Engineer: The target, a restriction endonuclease from Helicobacter pylori, has a tryptophan in a helix near its C-terminus, a broad ring that a binder could pack against. The starting design is a minibinder of 78 residues.

Target: MSEINTYKLIKEKLQAIPNQRLKGSLFEKVCKRFLEEHDSANEYESIKLWSDWELRGNNSDCGIDMVIQTTSKEYIAVQCKFHQDSVSLNELATFFTQLQSGVGEVRFKKGIIITTSDLTSNAQKAIEQIRSNGFFITFMRFSTIKAIWKNTKIP

Starting binder: QEEDDDDDDDREEIAWWISFARAFAEVLEEEIEELMKERDSKYPGEEDREEIKEEIEALRELLAALKEELEAIERAAQ

In silico complex, binder last:
């Protein structure tokens, strides 16, 4: 259908942006705006990019691109990966470590991974292991809109 | 295996994609404005200013493609 061709064209034009930092920063801002607009249950009190998040202290970049604070005062860690190929475990490893360790006094029970590509089998296995440790991880892929929608509306 | 009920899946996917593309367009407009302010500031040298101009043009092309596709999708969905 034309929607599938449109998605491919937009992805190709985004990939053609020559400045890699701009490309990554743009994708993060788009993901933030999207999460803000699709909080149909009004559960997100705030969504902060890592650089704007006050509770990060002086902690270095840890693979968390933004943090959601819920209305129940829980925190969700979010990583956004704009990636041409499948996203490997190595590319998510720091995020997984920080999700499980927390940041300062902040502890996470939920993570969201938003990508433009599928995950490798090893990355998927790591998600299942982290879930077995008591974390909820939602994977959102750009081209699997329906699955993302259903996964975020848990009864 | 047999096919599932594609009609409902397609409509929900289209609606979600339209919503995401609109969010994307809004962010692009804001980013272009920020880049234009940087382009017009006194700090960029000729080399840096040319890079900013290239970034602005790339984002404008992407924005135009998004707007064209949003109009086409909305027309087809009526």
């Amino acid at each position: 259908m034309s929607e599938i061709n449109t998605y491919k064209l937009i992805k190709e034009k985004l990939q053609a942006i020559p400045n890699q930092r701009l490309k990554g920063s743009l994708f993060e801002k788009v993901c933030k705006r999207f999460l803000e607009e699709h909080d149909s249950a009004n559960e997100y009190e705030s969504i902060k990019l890592w650089s704007d998040w006050e509770l990060r202290g002086n902690n270095s970049d840890c693979g968390i691109d933004m943090v959601i604070q819920t209305t129940s005062k829980e925190y969700i860690a979010v990583q956004c990966k704009f990636h041409q190929d499948s996203v490997s475990l190595n590319e998510l490893a720091t995020f997984f470590t920080q999700l499980q360790s927390g940041v300062g006094e902040v502890r996470f029970k939920k993570g969201i991974i938003i990508t433009t590509s599928d995950l490798t089998s090893n990355a998927q296995k790591a998600i299942e292991q982290i879930r077995s440790n008591g974390f909820f991880i939602t994977f959102m892929r750009f081209s699997t809109i329906k699955a993302i929608w259903k996964n975020t509306k848990i009864p | 295996q047999e096919e599932d009920d594609d009609d409902d899946d397609d409509r929900e996917e289209i609606a979600w994609w339209i919503s995401f593309a609109r969010a994307f367009a809004e962010v692009l407009e804001e980013e272009i404005e920020e880049l234009m302010k940087e382009r017009d500031s006194k700090y960029p040298g000729e080399e840096d200013r040319e890079e900013i101009k290239e970034e602005i043009e790339a984002l404008r092309e992407l924005l135009a493609a998004l707007k064209e596709e949003l109009e086409a999708i909305e027309r087809a969905a009526q």

Analyst: All structures and binding effects here are computed estimates, not measurements. Mutations are always in the binder, and the residues they touch are the target's.

Engineer: What happens with Trp16 to Arg and Val27 to Leu, both in the first helix?

Analyst: Their original contacts are unknown, because the starting design has no reliable placement on the target. The pair is predicted to bind worse. Its placement is also uncertain, so contacts offer no explanation, and the start remains the current lead.

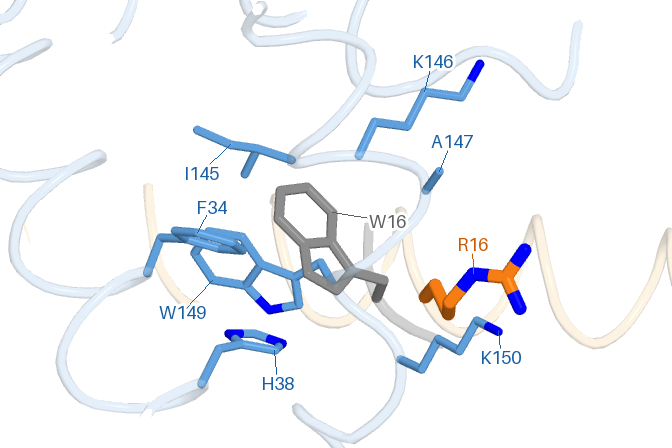
Trp16 to Arg near the target's Phe34, His38 and Trp149, with the old side chain gray, the new one orange and target residues blue. Throughout, dashed lines are the polar contacts of just the one model drawn; the text counts only contacts that most of the models share.

Engineer: What about Glu26 to Leu in the first helix and Glu68 to Leu in the second?

Analyst: Again there are no dependable earlier contacts. This design is predicted to bind better and becomes the current lead. It settles into a definite pose, with Leu26 against the target's Arg33 and Leu68 making no consistent contact. Leucine favors helices, and losing these charges may help a very acidic binder, but neither mutation can be credited alone.

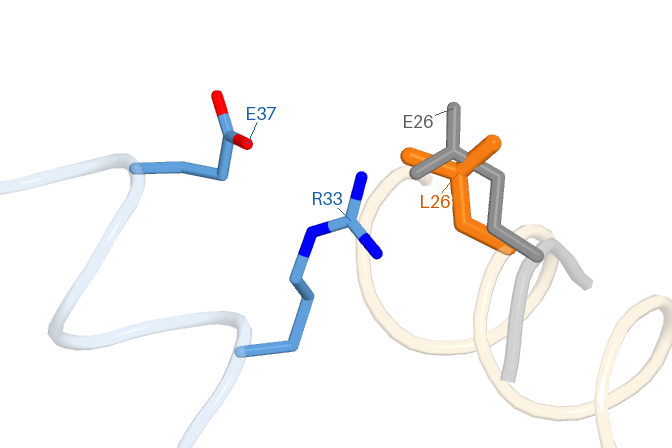
Glu26 to Leu beside the target's Arg33 and Glu37.

Engineer: And Phe24 to Arg with Ala58 to Asp?

Analyst: The binder's Phe24 lies on a hydrophobic patch formed by Ile10, Leu14, Leu26 and Val30, while Ala58 grazes Ile17 and Pro18. Predicted binding is worse, and the pose becomes uncertain. Both mutations put charge against nonpolar surface, which probably costs hydration without supplying a partner.

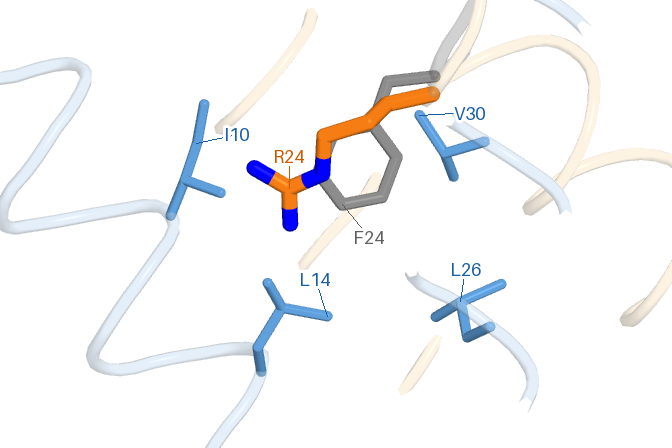
Phe24 to Arg, overlaid on the earlier pose, with the target's Ile10, Leu14, Leu26 and Val30.

Engineer: How do Ile18 to Leu and Leu62 to Trp fare?

Analyst: Ile18 rests on the target's Trp149, and Leu62, in the second helix, on Lys13 and Leu14. The design is predicted to bind worse, with no dependable placement. Tryptophan may be too bulky there, though the reshaped side chain at 18 could contribute.

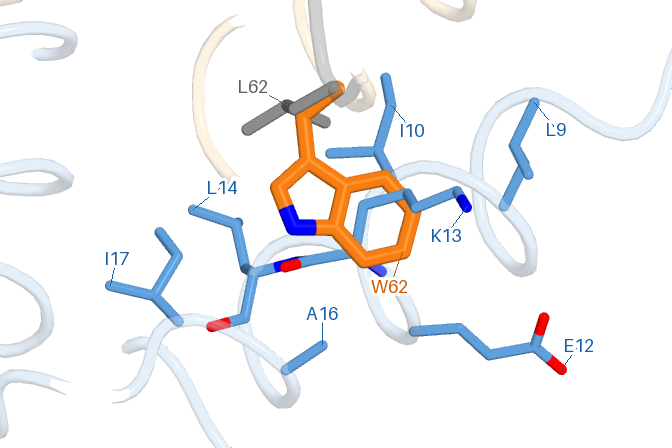
Leu62 to Trp, overlaid on the earlier pose, near the target's Ile10, Lys13 and Leu14.

Engineer: What about Asp10 to Tyr and Glu13 to Phe, early in the first helix?

Analyst: Asp10 brushes the target's Ile148, and Glu13 packs against it. Predicted binding is about the same, so the current lead stays. Tyr10 only skims Ser2, Phe13 still meets Ile148, and the binder's Trp17 loses contact with Phe142. The added rings seem to find little new surface.

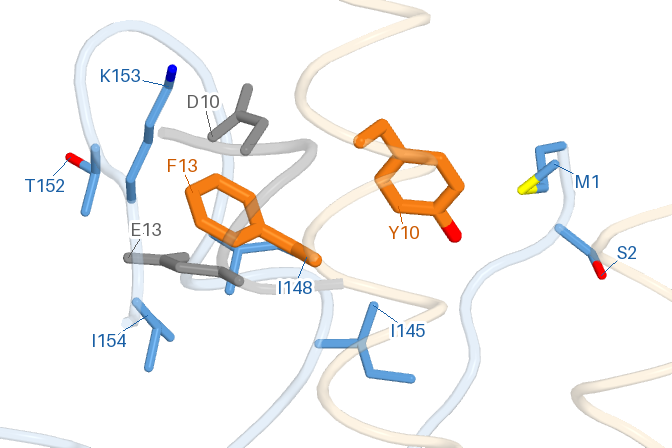
Glu13 to Phe and Asp10 to Tyr near the target's Ser2, Ile145 and Ile148.

Engineer: What does Phe24 to Leu do by itself?

Analyst: It replaces the ring on Ile10, Leu14, Leu26 and Val30 with a smaller nonpolar group. The result is predicted to bind worse, and no clear pose emerges. Hydrophobicity alone appears insufficient: this patch probably needs the ring's reach or flat shape.

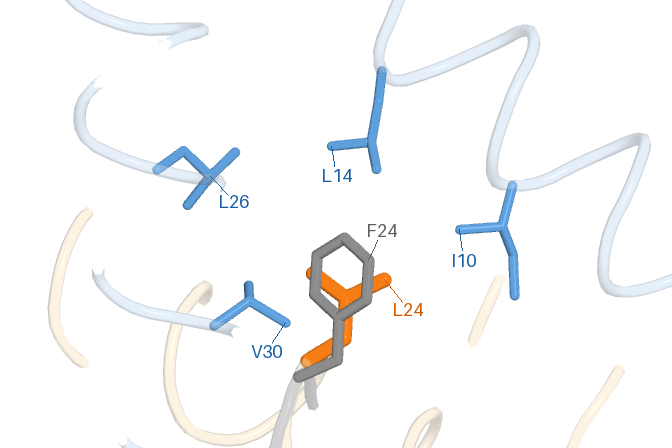
Phe24 to Leu with the target's Ile10, Leu14, Leu26 and Val30.

Engineer: And Leu28 to Tyr with Glu55 to His?

Analyst: The binder's Leu28 touches the target's Leu26. Glu55, in the second helix, hydrogen-bonds to Asn19 and lies against it and Leu22. This pair is predicted to bind worse and lacks a reliable pose. Either ring might fit poorly where a more flexible side chain sat.

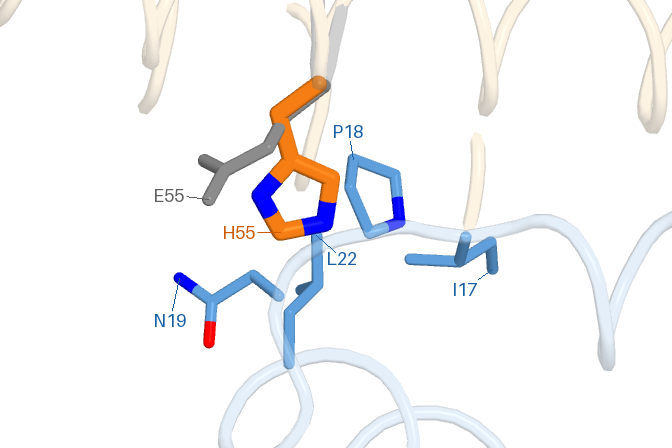
Glu55 to His, overlaid on the earlier pose, near the target's Asn19 and Leu22.

Engineer: What happens with Glu30 to Arg?

Analyst: Glu30, in the first helix, forms a salt bridge with the target's Arg33. Reversing the charge gives worse predicted binding. The placement becomes uncertain, plausibly because an attraction turns into repulsion between arginines.

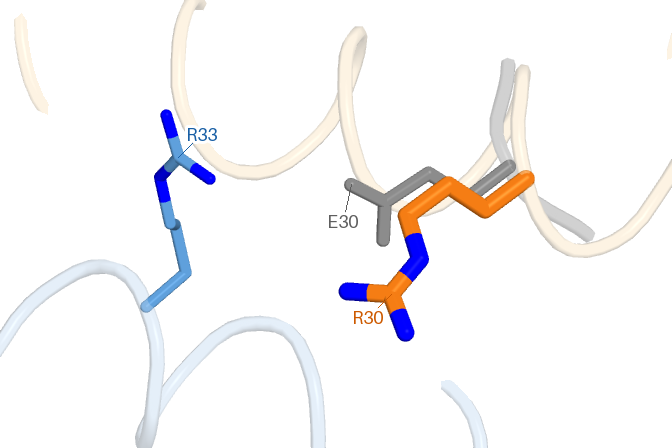
Glu30 to Arg beside the target's Arg33.

Engineer: How about Phe24 to Val with Glu55 to Met?

Analyst: Phe24 covers the patch around Leu14 and Val30, and Glu55 supplies the hydrogen bond to Asn19. The design is predicted to bind worse, without a trustworthy pose. Valine is even smaller than leucine, so it likely underfills the patch, while methionine gives up the polar group facing Asn19.

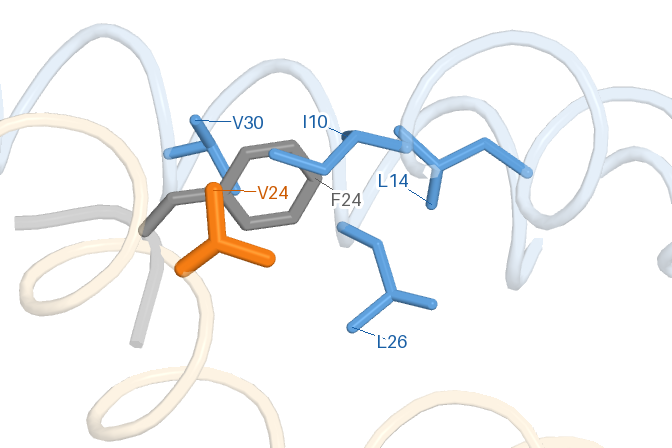
Phe24 to Val with the target's Ile10, Leu14, Leu26 and Val30.

Engineer: And Ala65 to Leu, in the second helix?

Analyst: Ala65 sits against the target's Leu9. With leucine, predicted binding is worse and the pose is unresolved. The helices probably approach too closely here for the larger side chain.

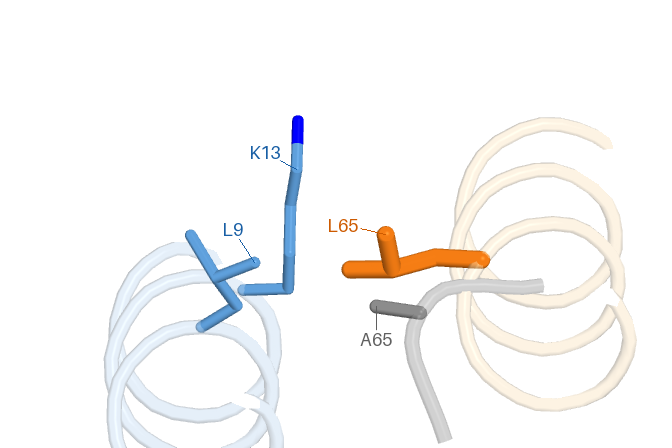
Ala65 to Leu near the target's Leu9 and Lys13.

Engineer: What about Glu54 to Trp and Glu55 to Trp?

Analyst: Glu54 has no consistent target contact, whereas Glu55 meets Asn19 and Leu22. This design is predicted to bind far worse, and it cannot be placed reliably. Adjacent tryptophans may crowd the target's loop around Asn19 or disturb the binder itself.

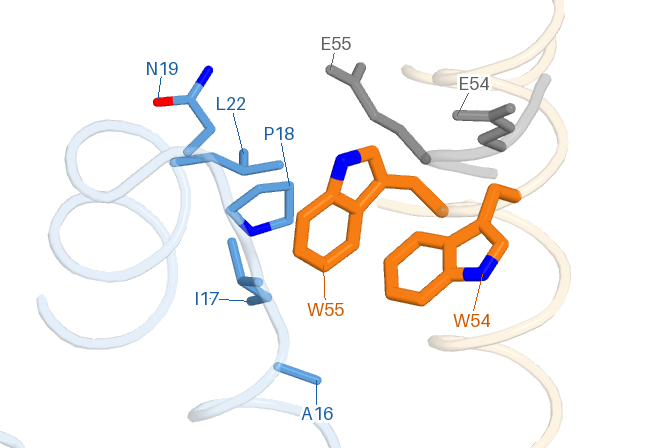
Glu55 to Trp and Glu54 to Trp near the target's Pro18, Asn19 and Leu22.

Engineer: How do Asp4 to Thr and Glu55 to Asn compare?

Analyst: Asp4, in the binder's N-terminal loop, has no stable partner, and Glu55 bonds to Asn19 while touching Leu22. The pair is predicted to bind better and becomes the current lead. Thr4 also lacks a partner. Asn55 hydrogen-bonds to the backbone of Asn19 and keeps Leu22, though the binder's Phe24 loses Leu14. A compact amide may suit this loop, but reduced negative charge from either mutation could also matter.

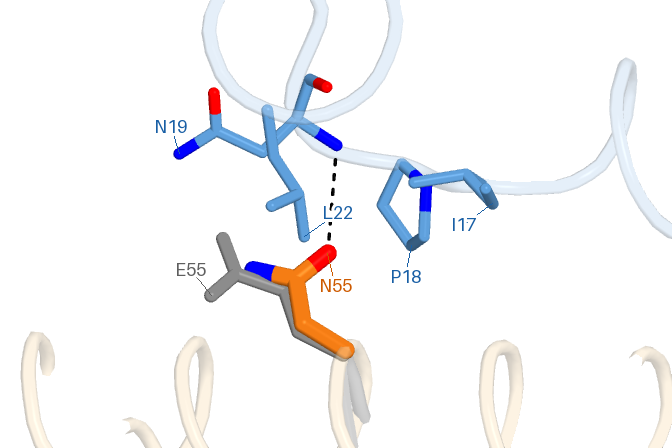
Glu55 to Asn beside the target's Asn19 and Leu22.

Engineer: What does Leu59 to Phe do?

Analyst: Leu59, in the second helix, packs against the target's Ile17 and Leu22. Phenylalanine is predicted to bind better, and this design takes over as the current lead. The ring keeps Ile17 and reaches the target's Leu26 in place of Leu22, probably filling the hydrophobic surface more fully. The binder's Asn55 loses its backbone hydrogen bond, so that bond appears dispensable.

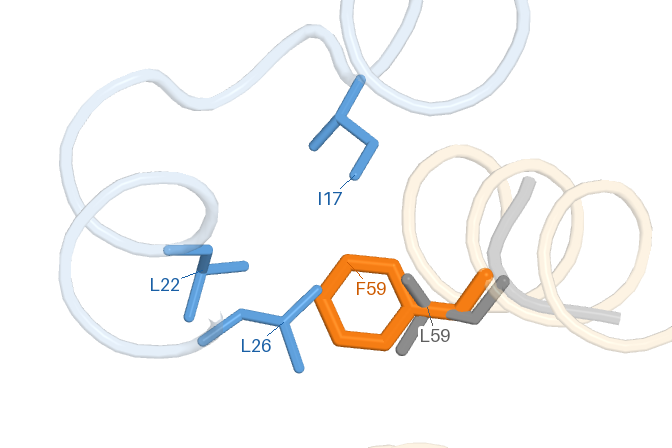
Leu59 to Phe among the target's Ile17, Leu22 and Leu26.

Engineer: And Ile14 to Leu with Ala77 to Ser?

Analyst: The binder's Ile14 rests on Ile148 and Ile154, while Ala77, at the end of the second helix, grazes Ile154 and Pro155. Predicted binding is essentially unchanged, and neither mutation is kept. Leu14 only brushes Ile148, Ser77 has no lasting contact, and Phe24 regains the target's Leu14. These changes may offset each other, or this edge may matter little.

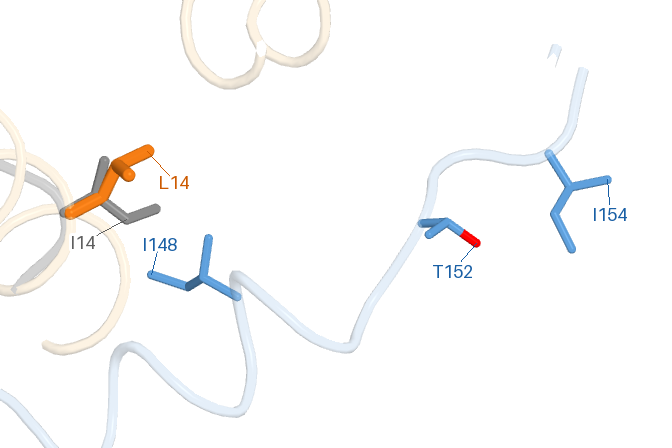
Ile14 to Leu near the target's Ile148, Thr152 and Ile154.

Engineer: What about Trp17 to Tyr and Leu62 to Asp?

Analyst: Trp17, in the first helix, packs against Ile10, Phe142 and Ile145, and Leu62 against Ile10, Lys13 and Leu14. Predicted binding is far worse. The pose shifts, and Tyr17 adds backbone hydrogen bonds to Thr6 and Tyr7, plus packing on those residues and Trp149. Asp62 forms a salt bridge with Lys13 but leaves Ile10 and Leu14.

The binder's Phe24 gains Ile10 and its Glu31 gains Leu26, while its Leu28, Asn55 and Ala58 lose their packing on Leu26, Leu22 and Ile17, respectively. The new polar bonds probably cannot repay the lost hydrophobic fit, though either mutation could be responsible.

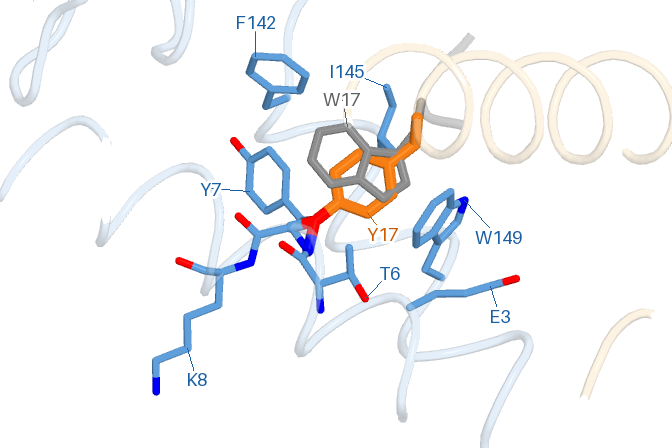
Trp17 to Tyr near the target's Thr6, Tyr7, Phe142, Ile145 and Trp149.

Engineer: How do Glu30 to Ser and Ile73 to Tyr fare?

Analyst: Glu30 pairs with the target's Arg33, and Ile73, late in the second helix, touches Trp149 and Ile154. Together the mutations are predicted to bind far worse. Ser30 has no steady partner and Tyr73 keeps only Trp149, although the binder's Trp16 picks up Arg141 and its Leu26 picks up Arg33. Losing the salt bridge is a likely cost, consistent with arginine at 30, but tyrosine may also fit poorly.

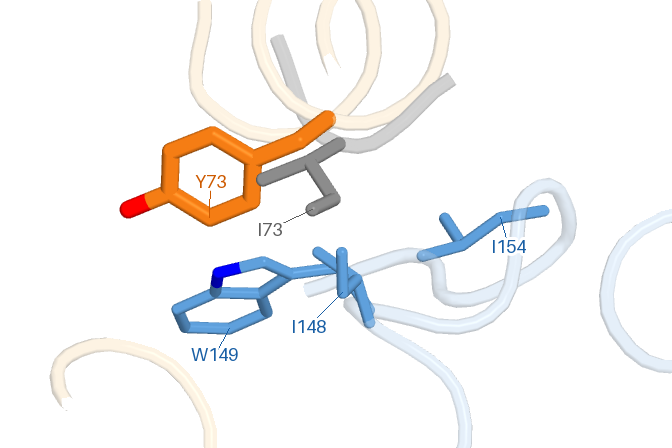
Ile73 to Tyr near the target's Ile148, Trp149 and Ile154.

Engineer: And Ser19 to Ile with Ala72 to Lys?

Analyst: Ser19, in the first helix, lies against the target's Phe34, and Ala72, in the second, just reaches Trp149. This design is predicted to bind better and becomes the current lead. Ile19 packs on Phe34 and Glu37. Lys72 lies along Thr6 and Trp149 and hydrogen-bonds to the backbone of Ile4, and the binder's Phe24 recovers Leu14. Both larger side chains seem to extend the interface, though their contributions cannot be separated.

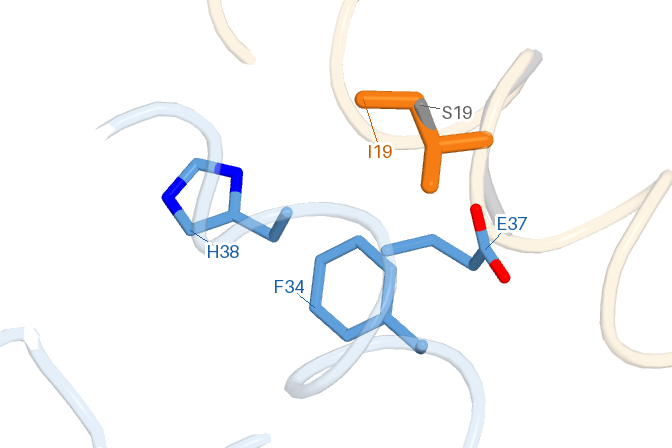
Ser19 to Ile beside the target's Phe34, Glu37 and His38.

Engineer: Which design comes out best overall?

Analyst: That one, which carries Thr4, Ile19, Leu26, Asn55, Phe59, Leu68 and Lys72. It is predicted to bind far better than the start, with a confidently modelled interface.

Final binder: QEETDDDDDDREEIAWWIIFARAFALVLEEEIEELMKERDSKYPGEEDREEIKENIEAFRELLAALKLELEKIERAAQ

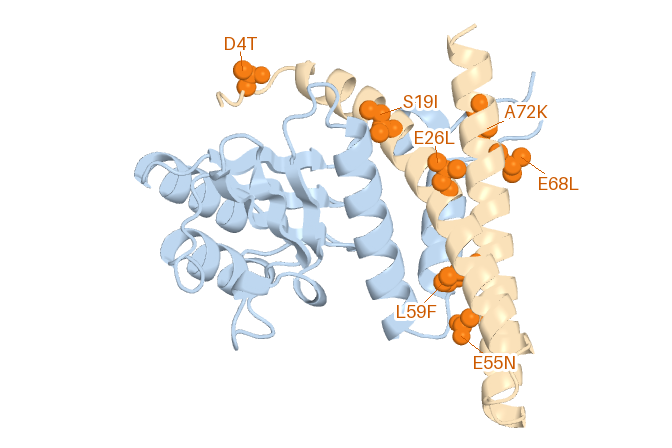
The whole final complex, with the target pale blue, the binder pale orange and side chains that differ from the start as orange spheres.

Engineer: So what does this target want from a binder?

Analyst: The predictions favor a hydrophobic face spread over both helices. On the first, Trp16 and Phe20 meet the target's Phe34 and Phe142, Trp17 meets Tyr7, Phe142 and Ile145, and Phe24 covers Leu14, Leu26 and Val30. On the second, Phe59 spans Ile17 and Leu26, Leu62 covers Ile10 and Leu14, and a small Ala65 fits against Leu9. Single mutations support the rings at 24 and 59 and the alanine at 65; the others rest on contacts or paired changes.

Around that core, the predictions favor acids facing the target's basic residues: Glu30 with Arg33 and, judging from contacts alone, Glu31 with Lys29 and Glu61 with Lys13. The binder's Glu69, Lys72 and Ile73 gather around the target's Trp149, while Ile19 adds cover on Phe34 and a compact Asn55 sits beside Leu22. They disfavor shrinking the binder's Phe24, enlarging Ala65 or reversing the charge at 30 and, less certainly, putting bulky rings at 55 or 62 or charges against the hydrophobic patch.